The target was a DUF6869 domain-containing protein from Stenotrophomonas, possibly a single domain of the full protein. Its site was a largely helical patch of aliphatic side chains, bordered by aspartates and arginines.

Target sequence: MDVIDDLIQADGALAWRVIDGIRRINGSDRVLASLAAGPLEDFLVAHGEDCTSGIEALARHDVQLGRLLLGVWQGRLSEALWARIQSISLTGR

Starting minibinder, 69 residues: MSRLKRRFAEFTGPGRDEVLAAHERLEEKYPDKPKYIDALIEQIFGADPELLEENLDEIAELFDDLAEN

Backbone model:
Amino acid sequence: MDVIDDLIQADGALAWRVIDGIRRINGSDRVLASLAAGPLEDFLVAHGEDCTSGIEALARHDVQLGRLLLGVWQGRLSEALWARIQSISLTGR
Amino acid sequence: MSRLKRRFAEFTGPGRDEVLAAHERLEEKYPDKPKYIDALIEQIFGADPELLEENLDEIAELFDDLAEN
């Protein structure tokens, strides 16, 4: 876990590309849940305010991304960011 | 050799040589970053050896996509 947090802190753009790439490889419920509950949540805590608009734009045309975001828990996310993540996952219908 | 590369080397089926070659290209582009990428892929796919094997071709494509940019 510490090594993954190191990537998120050192190169958030690359961390996102890896997360996004993995969900595109394998969108099974198991993979999406594993991504959401760990790496994606940590990524959003670190970078969510800067990245949510871009993620929102992608989710408009990609139902699987919405499904991925459904698995993210509030955890350490701020109230405002959490509300926005939930809105993105619901809007992707 | 990272834990993930060792696991790739243990495969005897199709995709083994290709994923190792793609990983080498990623290492040429990003000498210090692949250890972090390897850790994430191992976290998601590595708990189930069959999951890792089933997705070798796609993982190789991801390595090449990351190396292009």
């Amino acid at each position: 876990m510490d090594v993954i947090d190191d990537l998120i802190q050192a190169d958030g753009a690359l961390a996102w590309r890896v997360i996004d790439g993995i969900r595109r490889i394998n969108g099974s419920d198991r993979v999406l849940a594993s991504l959401a509950a760990g790496p994606l949540e940590d990524f959003l805590v670190a970078h969510g305010e800067d990245c949510t608009s871009g993620i929102e734009a992608l989710a408009r045309h990609d139902v699987q991304l919405g499904r991925l975001l459904l698995g993210v828990w509030q955890g350490r996310l701020s109230e405002a960011l959490w509300a926005r993540i939930q809105s993105i996952s619901l809007t992707g219908r | 050799m990272s834990r993930l590369k060792r696991r790739f080397a243990e495969f005897t089926g199709p995709g083994r040589d290709e994923v190792l070659a793609a990983h080498e290209r990623l290492e040429e582009k990003y000498p210090d970053k692949p250890k972090y990428i390897d850790a994430l892929i191992e976290q998601i796919f590595g708990a189930d050896p069959e999951l890792l094997e089933e997705n070798l071709d796609e993982i190789a494509e991801l390595f090449d996509d990351l190396a292009e940019n």

Binding was never measured, and every structure and outcome described here is a computational prediction.

In the starting design, Leu40, Ile44 and Phe45 of binder helix 3 lay across the target's hydrophobic patch around Val18 and Ile22, while helix 4 ran past target Arg17, Gly21 and Ile25. At each step, a script made substitutions in the template, meaning the best design so far.

The first step put glutamine in place of Tyr36, glutamate in place of Leu40 and asparagine in place of Asp48. On the target, the tyrosine had touched Val3, Asp6 and Leu7, the leucine had met Ile4, Val18, Ile22 and Pro39, and the aspartate had formed a salt bridge with Arg30. Predicted binding was about the same, and the template stood. Gln36 still reached target Val3 and Leu7, Glu40 still reached Ile4 and Val18, and Asn48 only grazed Arg30. The methylene groups of glutamine and glutamate may have preserved enough packing.

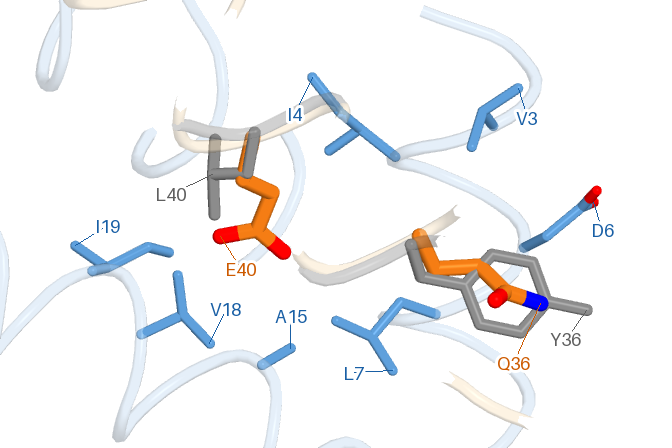
Glutamate in place of Leu40 and glutamine in place of Tyr36, with old side chains gray, new ones orange, and target residues, including Val3, Ile4, Leu7 and Val18, blue. These views use one predicted model apiece and draw its polar contacts as dashes; the discussion ignores those that don't recur across predictions.

Next came arginine in place of Ile41 and glutamate in place of Asn69, residues that had only brushed target Ile22 and Arg17, respectively. The variant was predicted to bind far more weakly and was dropped. It could not be placed reliably on the target, perhaps because Arg41 brought a long, charged side chain beside the hydrophobic patch.

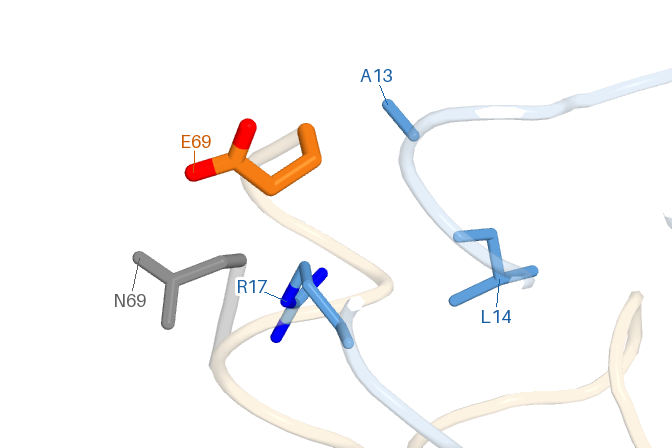
Glutamate in place of Asn69, laid onto the template's pose near target Leu14 and Arg17.

The third step tried tyrosine in place of Gln43, which had rested on target Met1 and Ile4, and arginine in place of Leu66, which had rested on target Arg17 and Val18. The pair was expected to hurt greatly. No dependable complex emerged; crowding by the tyrosine and repulsion between the two arginines were both plausible causes.

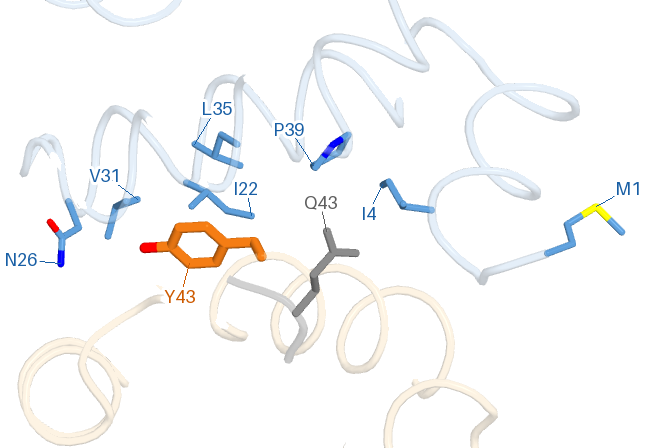
Tyrosine in place of Gln43, with target Met1, Ile4 and Pro39.

Arginine in place of Ile44, asparagine in place of Phe45 and isoleucine in place of Leu62 came together. On the target, the original residues had covered Ile22, Val31, Ser34 and Leu35; Ile22, Ile25 and Asn26; and Gly21 and Ile25, respectively. This design was expected to be a much weaker binder. Its position became uncertain, probably because charged and polar groups are costly to bury against aliphatic side chains, although no single substitution could be blamed.

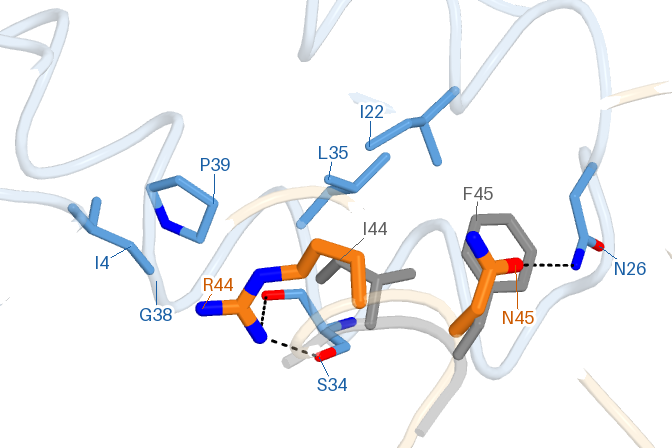
Arginine in place of Ile44 and asparagine in place of Phe45, with target Ile22, Asn26 and Leu35.

The fifth step revisited two positions, with threonine in place of Gln43, against target Met1 and Ile4, and aspartate in place of Leu66, against target Arg17 and Val18. It was predicted to diminish binding. The binder shifted, with Thr43 meeting target Ile22 and Asp66 forming a salt bridge to target Arg17. That bridge apparently did not repay the loss of the leucine's packing and of another bridge, from binder Lys33 to target Asp11.

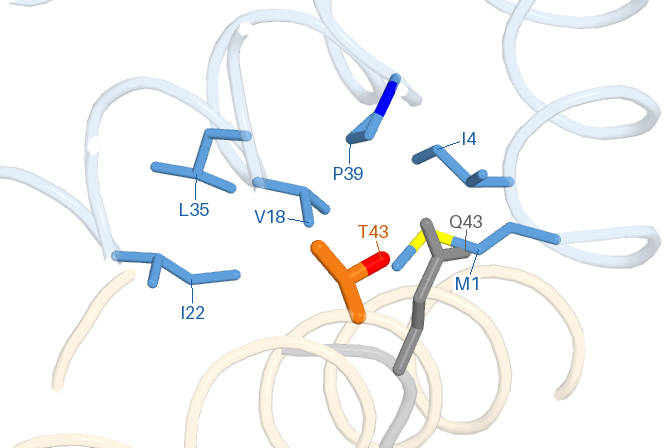
Threonine in place of Gln43, with target Met1, Ile4 and Ile22.

Isoleucine in place of Glu58 altered a helix 4 residue that leaned on target Ile25. It was expected to make little difference, and the starting design remained the template. Ile58 met the same partner, suggesting that glutamate's carbon stem already supplied what this contact required.

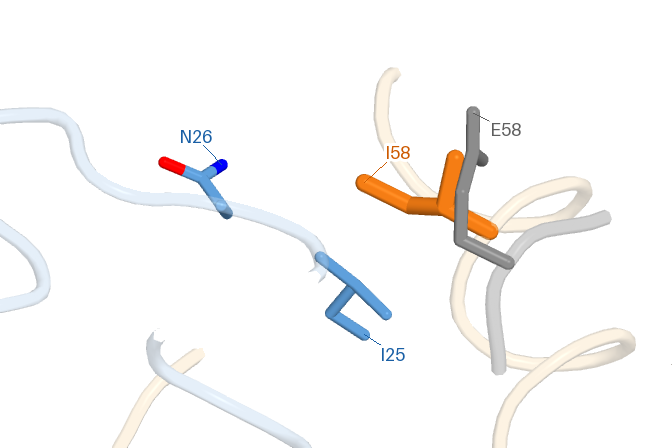
Isoleucine in place of Glu58, beside target Ile25 and Asn26.

The seventh step put alanine in place of Glu18, a helix 2 residue with no lasting target contact. The variant was predicted to bind more tightly and became the template. Ala18 also stayed off the interface, but binder Ala39, Ile44 and Leu51 gained contacts with target Ile4, Pro39 and Arg30, respectively. Alanine favors helices and may have steadied the binder's fold.

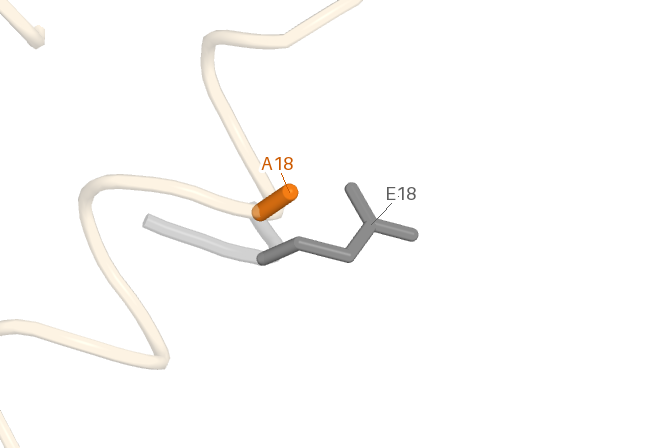
Alanine in place of Glu18, with no target residue near enough to draw.

Isoleucine in place of Ala9, serine in place of Thr12 and glutamine in place of Tyr36 followed. Only the tyrosine had steadily touched the target, at Val3 and Leu7. The combination was expected to help, and all three substitutions were carried forward. Gln36 kept both partners, while binder Tyr30, Ile37 and Leu51 picked up target Leu14, Val18 and Val31, respectively. Ile9 in helix 1 and Ser12 in a loop remained outside the interface, so an indirect adjustment seemed possible, with the credit unresolved.

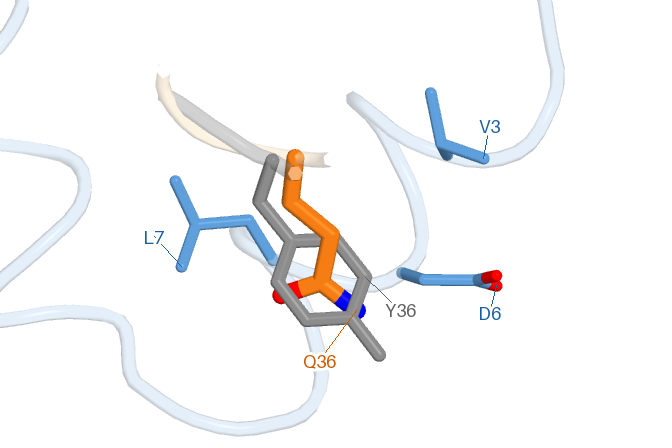
Glutamine in place of Tyr36, with target Val3, Asp6 and Leu7.

The ninth step combined serine in place of Gln36, phenylalanine in place of Ala39 and leucine in place of Asn69. The glutamine had touched target Val3 and Leu7, the alanine Val3 and Ile4, and the asparagine, faintly, Arg17. The set was predicted to diminish binding sharply and was discarded. Ser36 hydrogen-bonded to the backbone of target Val3, and all three positions kept their partners, although binder Asn55 lost its hydrogen bond to target Asn26. These modest changes did not explain so large a decline.

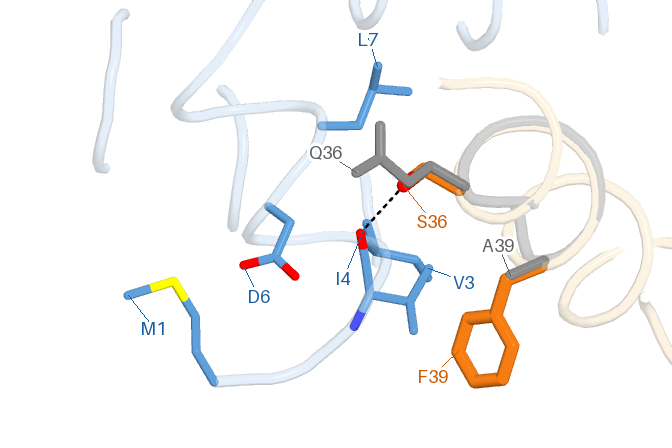
Serine in place of Gln36 and phenylalanine in place of Ala39, with target Val3, Ile4 and Leu7.

Phenylalanine in place of Ile41 was then paired with glutamine in place of Phe45. The isoleucine had skimmed target Val18 and Ile22, while Phe45 had covered target Ile22, Ile25 and Asn26. The result was expected to be a far weaker binder. Neither new side chain held a consistent contact, suggesting that a ring at position 41 could not replace the one lost a helical turn away.

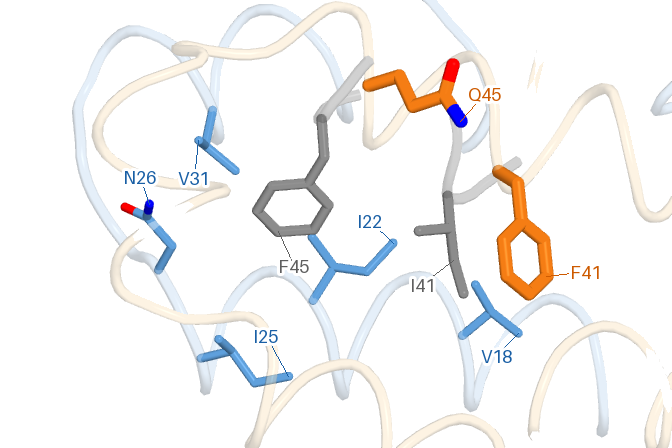
Glutamine in place of Phe45 and phenylalanine in place of Ile41, with target Val18, Ile22 and Ile25.

The eleventh step introduced leucine in place of Gln36, which had lain against target Val3 and Leu7, and aspartate in place of Asn55, which had touched target Ile25 and hydrogen-bonded to Asn26. Together they were expected to hurt severely. No binding arrangement could be assigned with confidence. An unpaired charge near the binder's own Glu58 was one possible cause, but the leucine could not be excluded.

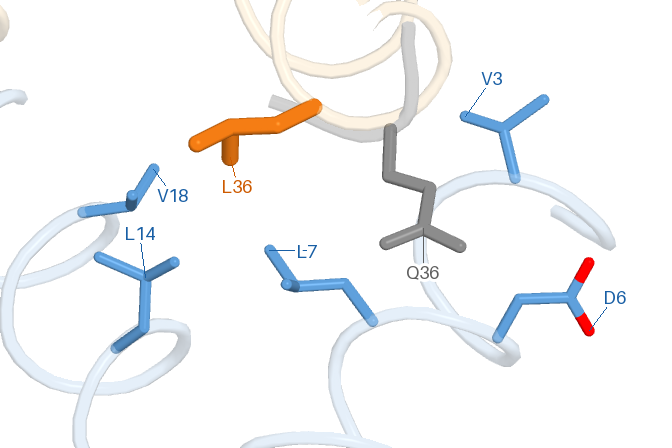
Leucine in place of Gln36, with target Val3, Asp6 and Leu7.

Tyrosine in place of Leu40 was tried alone, where the leucine had met target Ile4, Val18 and Pro39. The variant was predicted to bind more weakly and was set aside. Tyr40 kept those partners and added target Leu7, Ala15 and Ile19, while binder Asp65 lost its salt bridge to target Arg17. Since glutamate had been tolerated here in the first step, bulk seemed a likelier problem than polarity. Touching more residues did not guarantee a better fit.

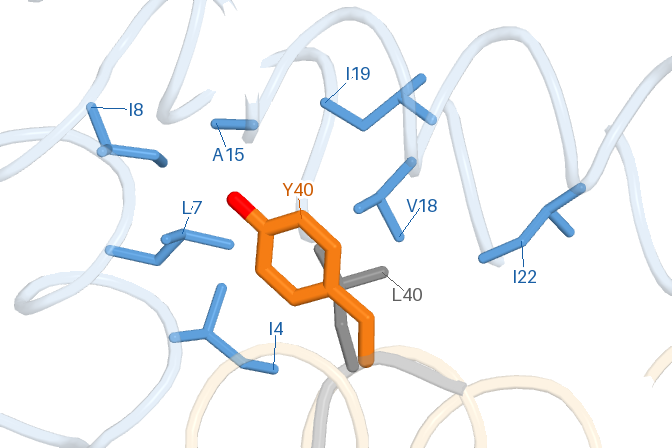
Tyrosine in place of Leu40, among target Ile4, Leu7, Ala15, Val18 and Ile19.

Methionine in place of Asn55 then accompanied isoleucine in place of Glu58. Both original residues had touched target Ile25, and the asparagine had hydrogen-bonded to target Asn26. Predicted binding hardly changed, so the template was retained. Met55 reached target Val31, and Ile58 spanned target Ile25 and Asn26. New packing may have compensated for the missing hydrogen bond.

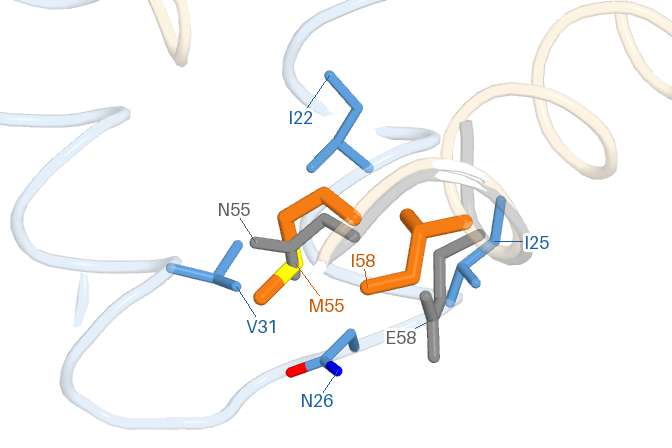
Isoleucine in place of Glu58 and methionine in place of Asn55, with the old binder laid onto the new pose near target Ile25, Asn26 and Val31.

The fourteenth step put arginine in place of Glu28 in helix 2 and isoleucine in place of Pro34 in helix 3, neither of which had steadily engaged the target. The pair was predicted to boost binding and entered the template. The new residues likewise stayed clear, but binder Lys33 gained packing against target Leu7 and Asp11, and binder Ile41 against target Ile22. Removing proline's backbone constraint may have repositioned the adjacent lysine, though the charge reversal could also have contributed.

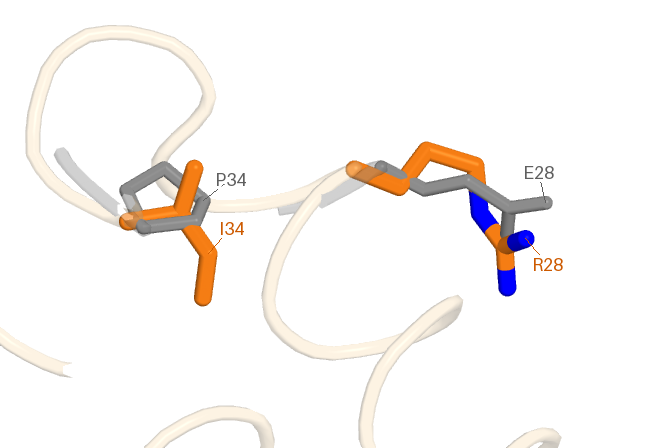
Arginine in place of Glu28 and isoleucine in place of Pro34, with no target residue close enough to show.

Leucine in place of Asp48, the loop residue paired with target Arg30, came with aspartate in place of Glu58, the neighbor of target Ile25. The predicted effect was roughly neutral, and neither was kept. Leu48 lay against the arginine, and Asp58 retained the isoleucine contact. As in the first step, the salt bridge appeared dispensable, perhaps because water competes well for charges at an interface's edge.

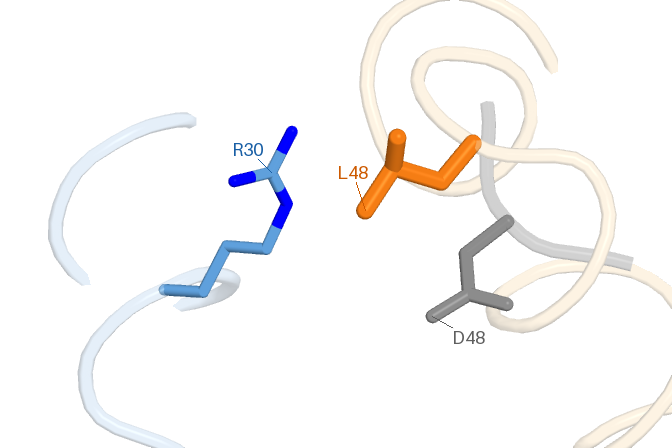
Leucine in place of Asp48, beside target Arg30.

The sixteenth step tried leucine in place of Ala39, which had touched target Val3, and valine in place of Phe45, which had spanned target Ile22, Ile25 and Asn26. The variant was expected to be a weaker binder. Leu39 found no new partner, Val45 scarcely reached target Ile22, and binder Asn55 lost its hydrogen bond to target Asn26. Valine, though nonpolar, was probably too short to replace the ring.

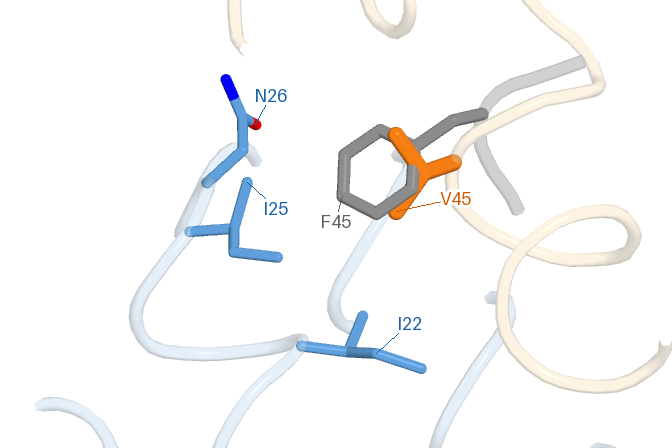
Valine in place of Phe45, with target Ile22, Ile25 and Asn26.

The best design was therefore that of the fourteenth step, which was predicted to bind far more tightly than the start. Its new residues were Ile9, Ser12, Ala18, Arg28, Ile34 and Gln36.

Final sequence: MSRLKRRFIEFSGPGRDAVLAAHERLERKYPDKIKQIDALIEQIFGADPELLEENLDEIAELFDDLAEN

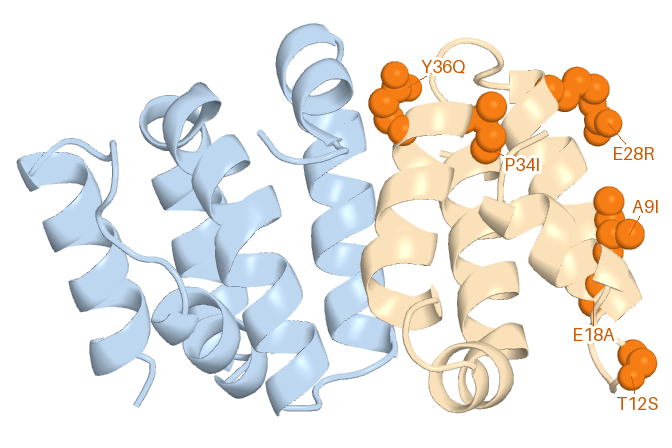
The whole final complex, with the target pale blue, the binder pale orange and side chains that differ from the start as orange spheres.

The predictions favored preserving the hydrophobic face and adjusting the scaffold around it, since five of the six retained substitutions made no steady target contact. Binder Leu40, Ile44 and Phe45 carried the center, over target Ile4, Val18, Ile22, Ile25 and Leu35, supported by binder Ile37, Ile41, Leu62 and Leu66. The favored pattern was a medium-sized side chain at 40, a large nonpolar ring at 45 and aliphatic residues at 41, 44, 62 and 66, although much of this evidence came from combined substitutions.

At the rim, the favored binder kept Gln36 and a small Ala39, with Lys33 paired to target Asp11, Asn55 to target Asn26 and Asp65 to target Arg17. Binder positions 48 and 58 accepted polar or nonpolar residues. The predictions argued against tyrosine at 40 and, less conclusively, against smaller or polar residues at 45, bulk at 39 and charge at 41, 44, 55 or 66.